User: The target is an RNHCP domain-containing protein from the Terrabacteria group: MSHSGTPISRLSTFTCVRCGLTVCVTTPDAVPRTHCPNCLAGRHGRCDARTHPIAVAVQRDGDWMLIHRCTGCDRLEAGPVASDDNQLLLIRIAVKPLAQPPFPLEHLAHL

The starting antibody Fv is: VH: QVQLVQSGAEVKKPGASVKVSCKAFGYTSTDYKMHWVRQAPGQGLEWVGWISIYSGKTNYAQKFQGRVTMTRDTSISTAYMELSRLRSDDTAVYYCARALGELPILPIWGQGTMVTVSS VL: DIQMTQSPSSVSASVGDRVTIACRASESIDLFLNWYQQRPGKAPQLLIYAATRLQSGVPSRFSGSGSGTDFTLTINSLQPEDFATYYCQQGQSPPFTFGGGTKLEIK

Backbone model:
């Protein structure tokens, strides 16, 4: 404990500024995180602003990617979905463009 | 099916302002952005900016900052672009285009509004 | 601002030909590239979004490829209605700039 043995910094974590979750900086697959696994919010390194998850893209091999928009500069970033990401929120984001039709509903017929 | 209908052609003198309207017909929500894109005669497309129909927030290309104002009136499904201190190189067709939600992908375009600036 | 460079600026081709149009970004735009077709006197029409995804109703002879900085629009077996001007647009960060256009003319 701290008086005789200060905890060493072998645990690399961050705390999500949006939802308060403290989580390891790497995913269970041992790659660096691009976003909080609970609320899916991220941070844009260039402008140090929060990023919002706005869409899911499906790659040609079937892998999902999460698209974020930076609140500071409006830049879009695509990144991998982590295995421990919030599945309910991922699905909600993935279907959101289909449920808000400024676009033709025949896109649904092609899925 | 959504359709965008823009106001008619305008002829203006240098120094004046013009306000182009863009009315949405068909199924509409407010959770999208309206983009404005212009095209000078014989030239390519130039992005002017967008307005969020939901929040009224705007983003303008730096070239137009200080001269362009985008607004909307959700009660009549209409977006507006006003360009002030007009000069001859503002002569162009001005298009409104409805984005796919927040994504800057433009599947739906108005017919265009010709704005001619001449002395 | 991200500059988008299209080449060639014009191309002459015959019905049935295969045509490729290149678009290069001044910095990486990941997959955020759209292609539009514009016929004379008409508004642009979306062909492809996210570099490779065909918009609903677009014929399968159109395809897009590329990521990062280098992108290509390909039209297989040109049809008479394909003679138009084609624009790319980056969708990664504002201003959402367009390429200069490629005019496709009948030979």
């Amino acid at each position: 404990m701290s008086h005789s043995g200060t905890p060493i910094s072998r645990l690399s974590t961050f705390t999500c500024v949006r939802c308060g979750l403290t989580v390891c900086v790497t995913t269970p697959d041992a790659v660096p995180r691009t976003h909080c696994p609970n609320c899916l919010a991220g941070r844009h390194g260039r402008c140090d602003a929060r990023t919002h998850p706005i869409a899911v893209a499906v790659q040609r091999d079937g892998d999902w990617m999460l698209i974020h928009r930076c609140t500071g500069c409006d830049r879009l970033e695509a990144g991998p979905v982590a295995s421990d990401d919030n599945q309910l929120l991922l699905i909600r984001i993935a279907v959101k463009p289909l449920a808000q039709p400024p676009f033709p509903l025949e896109h649904l017929a092609h899925l | 099916q959504v359709q965008l209908v823009q106001s008619g052609a305008e002829v203006k003198k240098p120094g004046a302002s013009v306000k182009v309207s863009c009315k949405a017909f068909g199924y509409t929500s407010t959770d999208y952005k309206m983009h404005w894109v212009r095209q000078a005669p014989g030239q390519g497309l130039e992005w002017v900016g967008w307005i969020s129909i939901y929040s009224g927030k705007t983003n303008y290309a730096q070239k137009f900052q200080g001269r362009v104002t985008m607004t909307r009136d959700t009660s009549i499904s209409t977006a507006y672009m006003e360009l002030s201190r007009l000069r001859s190189d503002d002569t162009a067709v001005y298009y409104c285009a409805r984005a796919l939600g927040e994504l800057p992908i433009l599947p739906i375009w108005g017919q265009g509004t010709m704005v001619t600036v001449s002395s | 601002d991200i500059q988008m460079t299209q080449s060639p600026s014009s191309v002459s081709a015959s019905v049935g030909d295969r045509v490729t149009i290149a678009c290069r970004a001044s910095e990486s735009i990941d997959l955020f590239l759209n292609w539009y077709q514009q016929r004379p006197g008409k508004a642009p029409q979306l062909l492809i979004y996210a570099a490779t995804r065909l918009q609903s109703g677009v014929p399968s002879r159109f395809s897009g490829s590329g990521s990062g900085t280098d992108f290509t629009l390909t039209i297989n077996s040109l049809q008479p209605e394909d003679f138009a001007t084609y624009y790319c647009q980056q969708g990664q960060s504002p201003p959402f700039t367009f390429g200069g256009g490629t005019k496709l003319e009948i030979k």

Where do they meet?

Advisor: All structures and effects here are model predictions and may not match real binding. Numbering is sequential along each chain. CDR-H3 and the light-chain loops cover a hydrophobic patch on the target's strands, including I54, I67 and L76, beside the charged R69, D74 and R75. Each mutant is compared with the parent, the best design so far.

User: What does heavy-chain L100→I do? This CDR-H3 leucine has no steady target contact.

Advisor: Computed binding is about level, so the parent stays. The pose shifts, but isoleucine finds no lasting partner either.

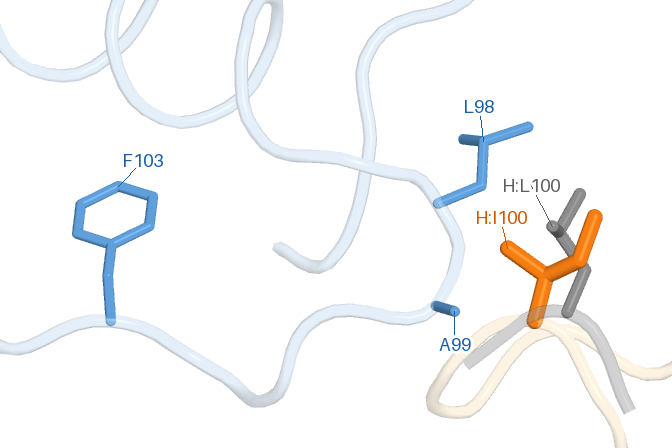
Heavy-chain L100→I, with the old side chain gray, the new one orange, and target L98, A99 and F103 blue. These views use one predicted model apiece and draw its polar contacts as dashes; the text goes by what most predictions agree on, which may be fewer bonds.

User: And heavy-chain L103→I, where CDR-H3 rests against target I54 and A55?

Advisor: Computed binding goes down sharply, and no reliable pose emerges. Isoleucine branches nearer the backbone, which may spoil a close fit.

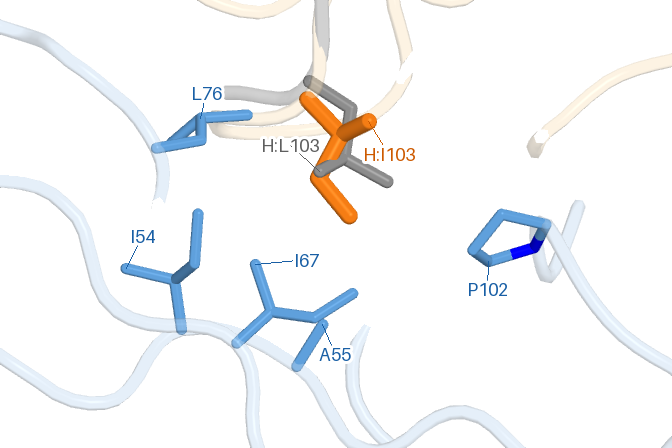
Heavy-chain L103→I with target I54, A55, I67, L76 and P102.

User: What about light-chain L31→F, at a CDR-L1 position with no stable contact?

Advisor: Computed binding goes up, and this mutant becomes the parent. The ring meets target A57, I67 and A78, probably covering hydrophobic surface beyond leucine's reach. Elsewhere, heavy-chain W50 settles against target D74, while light-chain F32 leaves target E77.

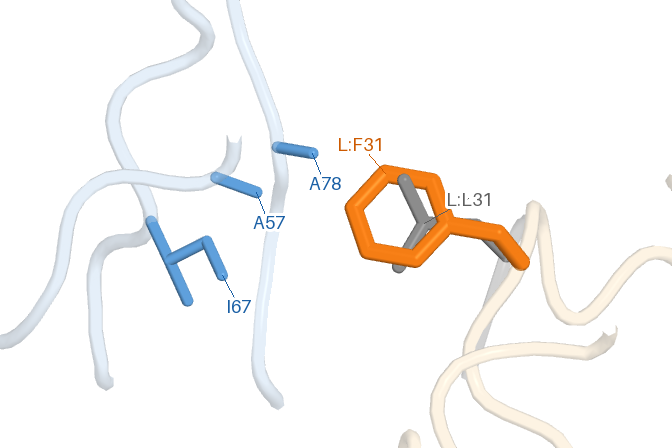
Light-chain L31→F with target A57, I67 and A78.

User: Next door, light-chain F32 touches target I67, L76 and A78. How does F32→I fare?

Advisor: It sends computed binding far down, leaving the antibody's placement uncertain. Hydrophobicity alone seems insufficient without the broad, flat ring.

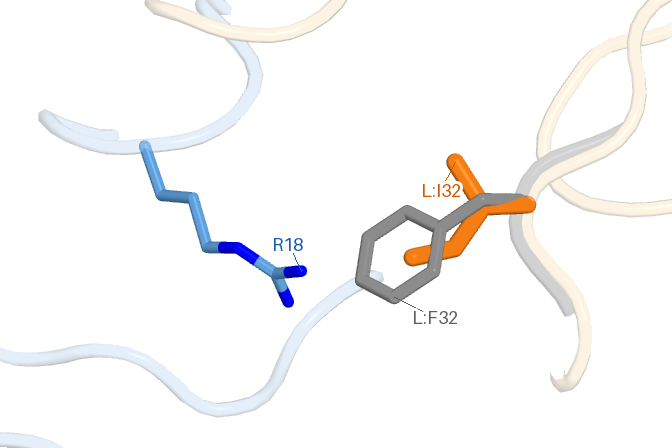
Light-chain F32→I with target R18, the parent overlaid on the new pose.

User: Heavy-chain K57, in CDR-H2, forms a salt bridge with target D74 but sits near the positive R69. What about K57→D?

Advisor: Computed binding hardly moves, and the edit is not kept. Aspartate makes no steady contact, so losing both an attraction and a repulsion may even out.

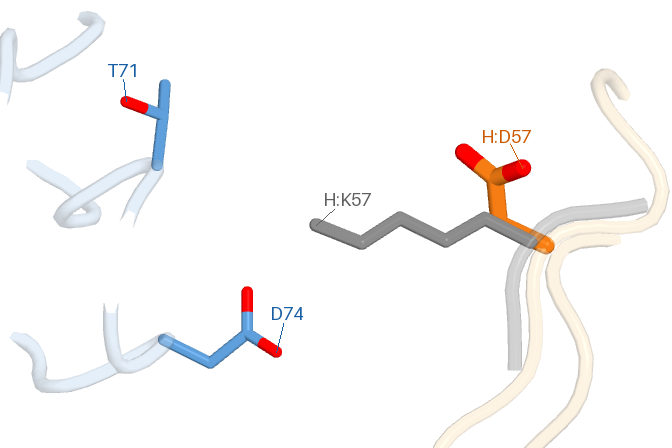
Heavy-chain K57→D with target T71 and D74.

User: And light-chain Q92→D? This CDR-L3 glutamine lies against target R75 and hydrogen-bonds to it and to the L76 backbone.

Advisor: Computed binding goes down steeply, with no dependable pose. Although its charge suits arginine, aspartate is shorter and lacks glutamine's side-chain hydrogen-bond donor, which may break the network.

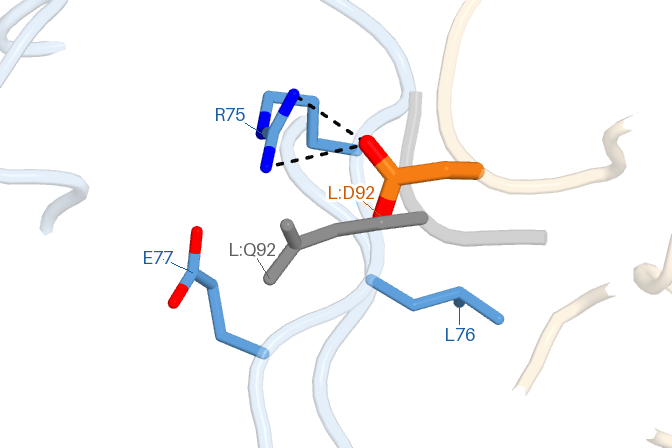
Light-chain Q92→D with target R75, L76 and E77.

User: Light-chain E27→Q/Q92→Y changes that glutamine and a CDR-L1 glutamate salt-bridged to target R75. What follows?

Advisor: Computed binding goes a long way down, and the model cannot settle on a complex. The lost charge or the bulky tyrosine could disturb the contacts around target R75, but their effects cannot be separated.

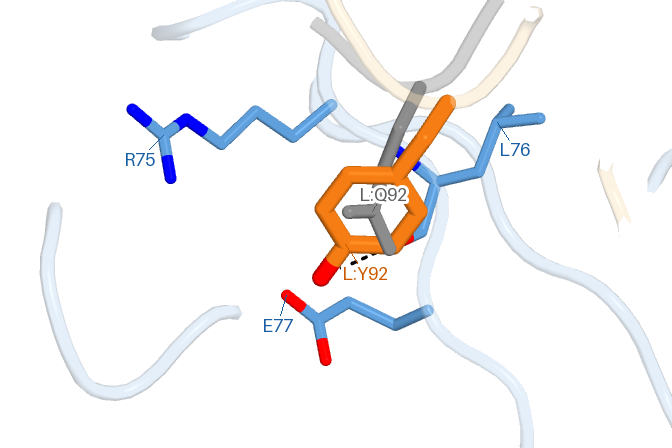
Light-chain Q92→Y with target R75, L76 and E77.

User: What about heavy-chain K33→R/L100→I? K33, in CDR-H1, is near the like-charged target R69, and in this parent L100 touches target L98 and A99.

Advisor: Computed binding goes up, and both edits carry forward. Arginine remains near target R69 but adds a salt bridge to D74, while isoleucine meets target P97. Heavy-chain W50 replaces heavy-chain N59 in hydrogen-bonding to D74, and heavy-chain R98 and E102 gain packing against target P101 and R69, respectively. The salt bridge is a plausible cause, but L100→I alone is neutral only on a different parent, so either edit may contribute.

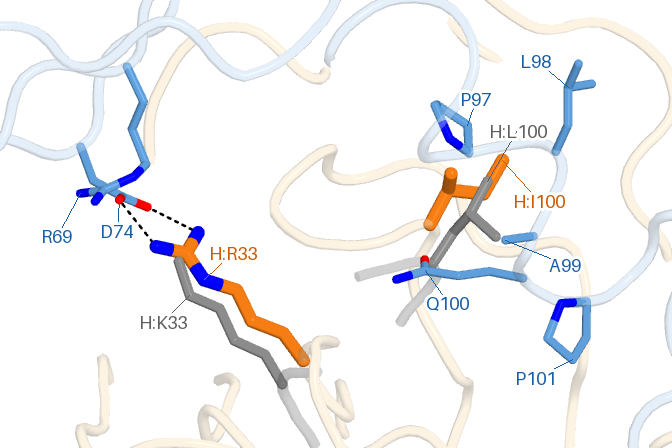
Heavy-chain K33→R/L100→I with target R69, D74 and P97 through P101.

User: And light-chain F31→L/F32→Q? Together these rings cover target A57, I67, L76 and A78.

Advisor: Computed binding goes down heavily, and the pose becomes unreliable. Removing both rings probably uncovers much of the hydrophobic patch.

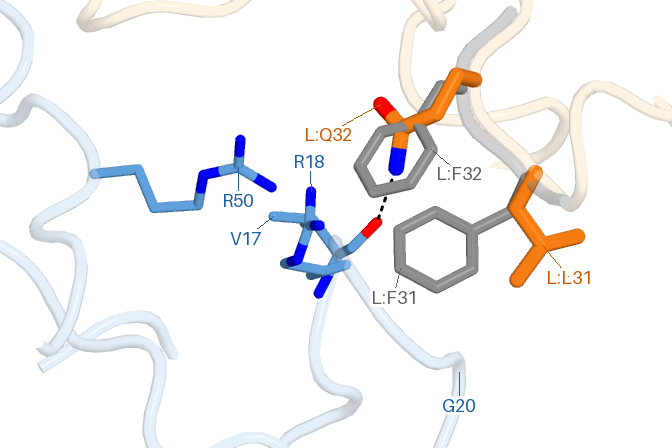
Light-chain F31→L/F32→Q with target V17, R18, G20 and R50, the parent overlaid on the new pose.

User: Light-chain F32 touches target I67 and L76, and light-chain P94, in CDR-L3, touches target D74. What does F32→N/P94→N do?

Advisor: The pair drives computed binding far down, with no trustworthy placement. Lost ring packing, a looser CDR-L3 or both could be responsible.

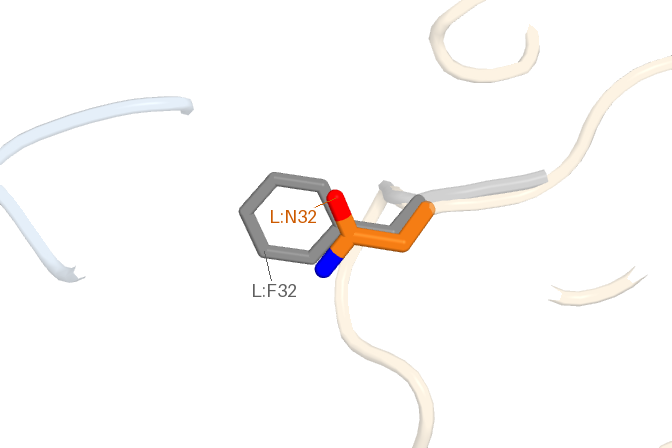
Light-chain F32→N, the parent overlaid on the new pose.

User: How about light-chain F32→V alone, at that contact with target I67 and L76?

Advisor: Computed binding goes down sharply, and the docking is uncertain. Valine is nonpolar but probably too small to replace the ring.

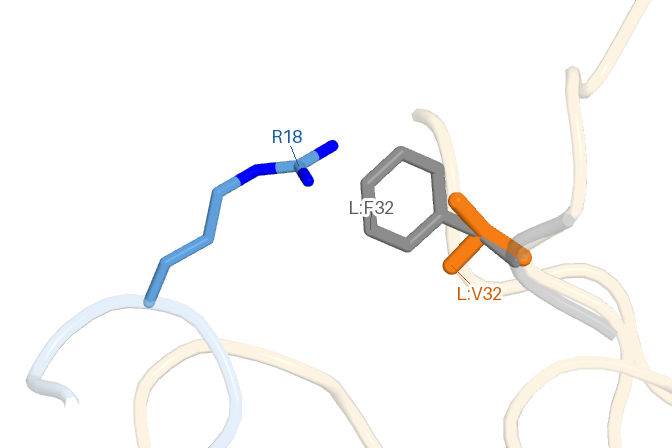
Light-chain F32→V with target R18, the parent overlaid on the new pose.

User: What about heavy-chain P104→S, where CDR-H3 leans on target L76?

Advisor: Computed binding goes down. Serine loses that contact, heavy-chain V2 and R98 leave target P101, and heavy-chain I100 leaves target P97. Proline may hold the loop in a shape that serves both areas.

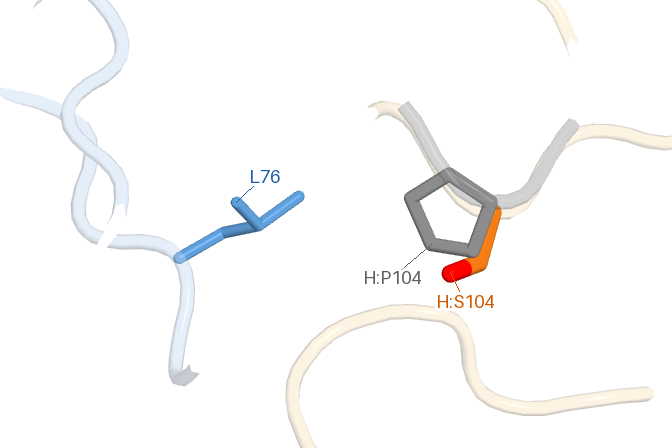
Heavy-chain P104→S with target L76.

User: And heavy-chain Y54→D, at a CDR-H2 position with no lasting target contact?

Advisor: Computed binding goes up, making this the parent. Aspartate has no steady partner either, but heavy-chain Y27 gains packing against target F103, and heavy-chain R98 hydrogen-bonds to target Q100. The contacts do not explain how the edit brings this about.

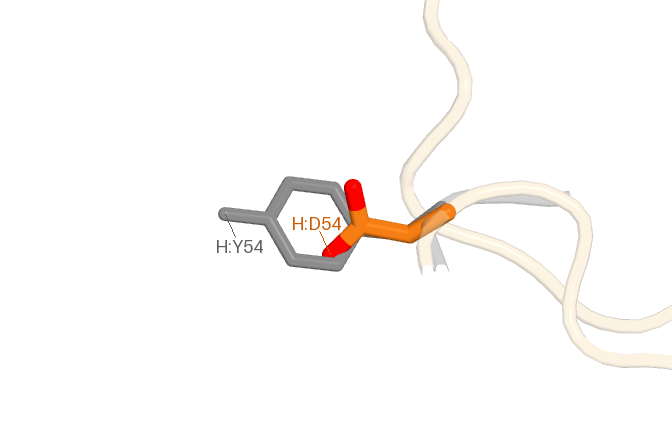
Close-up of heavy-chain Y54→D.

User: In heavy-chain CDR-H3, R98 hydrogen-bonds to target Q100 and touches P101, while E102 lies against target I54 and R69, salt-bridging the latter. What does R98→W/E102→W do?

Advisor: Computed binding goes down greatly. The tryptophans touch the same residues but lose the polar bonds. The pose shifts, heavy-chain Y27 trades target F103 for P102, and heavy-chain D31 loses its bonds to target K96 and Q100. Bulk seems a poor substitute for polar pairing, though neither edit is isolated.

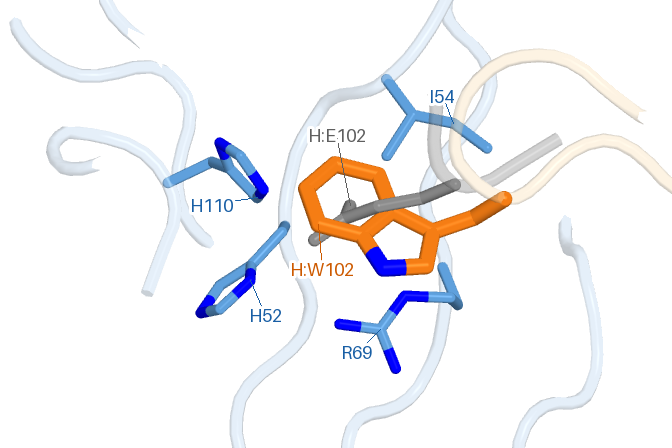
Heavy-chain E102→W with target H52, I54, R69 and H110.

User: What about heavy-chain N59→H/light-chain F32→V? N59, in CDR-H2, only grazes target D74, while F32 covers target I67, L76 and A78.

Advisor: Computed binding goes far down, without a credible pose. F32→V does this alone on an earlier parent, so it probably suffices here, and histidine's effect is unknown.

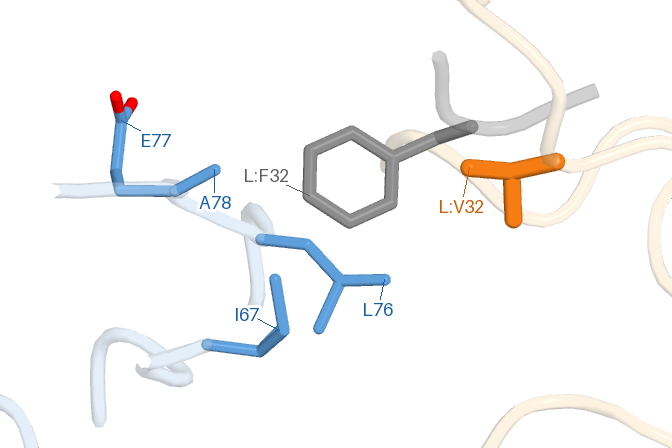
Light-chain F32→V with target I67, L76, E77 and A78.

User: And heavy-chain I100→H, where isoleucine sits against target P97 and Q100?

Advisor: With histidine, computed binding goes down. It merely brushes target Q100, heavy-chain V2, R98 and I108 all lose target P101, and heavy-chain K57 approaches the like-charged target R69. The polar ring probably fits less well than an aliphatic side chain.

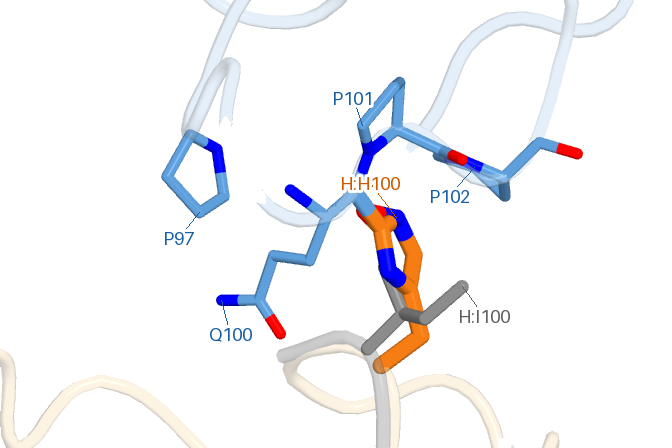
Heavy-chain I100→H with target P97, Q100, P101 and P102.

User: Which design ranks highest overall?

Advisor: The one with light-chain L31→F and heavy-chain K33→R/Y54→D/L100→I, whose computed binding is far above the start's: VH: QVQLVQSGAEVKKPGASVKVSCKAFGYTSTDYRMHWVRQAPGQGLEWVGWISIDSGKTNYAQKFQGRVTMTRDTSISTAYMELSRLRSDDTAVYYCARAIGELPILPIWGQGTMVTVSS VL: DIQMTQSPSSVSASVGDRVTIACRASESIDFFLNWYQQRPGKAPQLLIYAATRLQSGVPSRFSGSGSGTDFTLTINSLQPEDFATYYCQQGQSPPFTFGGGTKLEIK

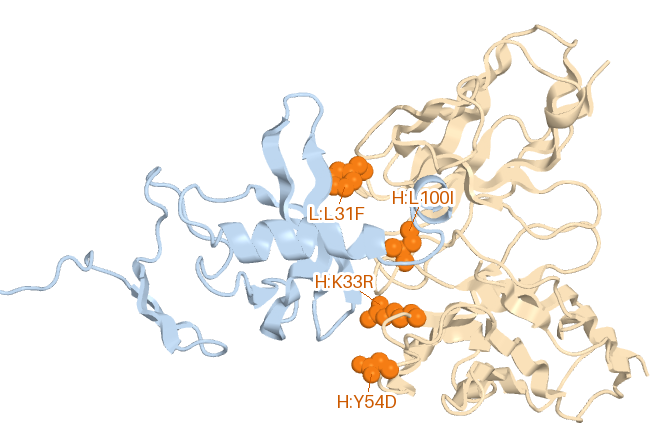
The final complex, with the target pale blue, the antibody pale orange and side chains that differ from the start as orange spheres.

User: What does this target want from a binder?

Advisor: The predictions favor closely fitted hydrophobic cover on the target's strands: light-chain F31 and F32 over A57, I67, L76 and A78, heavy-chain L103 on I54 and A55, and heavy-chain P104 on L76.

Around that patch, they favor complementary polar partners: light-chain E27 and Q92 for target R75, heavy-chain R33 and W50 for target D74, and heavy-chain E102 for target R69. Along target P97 to P101, they favor aliphatic heavy-chain I100 and hydrogen-bonding R98. Several of these preferences rest only on paired edits or modelled contacts, and the benefit of heavy-chain D54 is unexplained.

They argue against smaller residues at light-chain 32, aspartate at light-chain 92, and, in the heavy chain, isoleucine at 103, serine at 104, histidine at 100 or paired tryptophans at 98 and 102.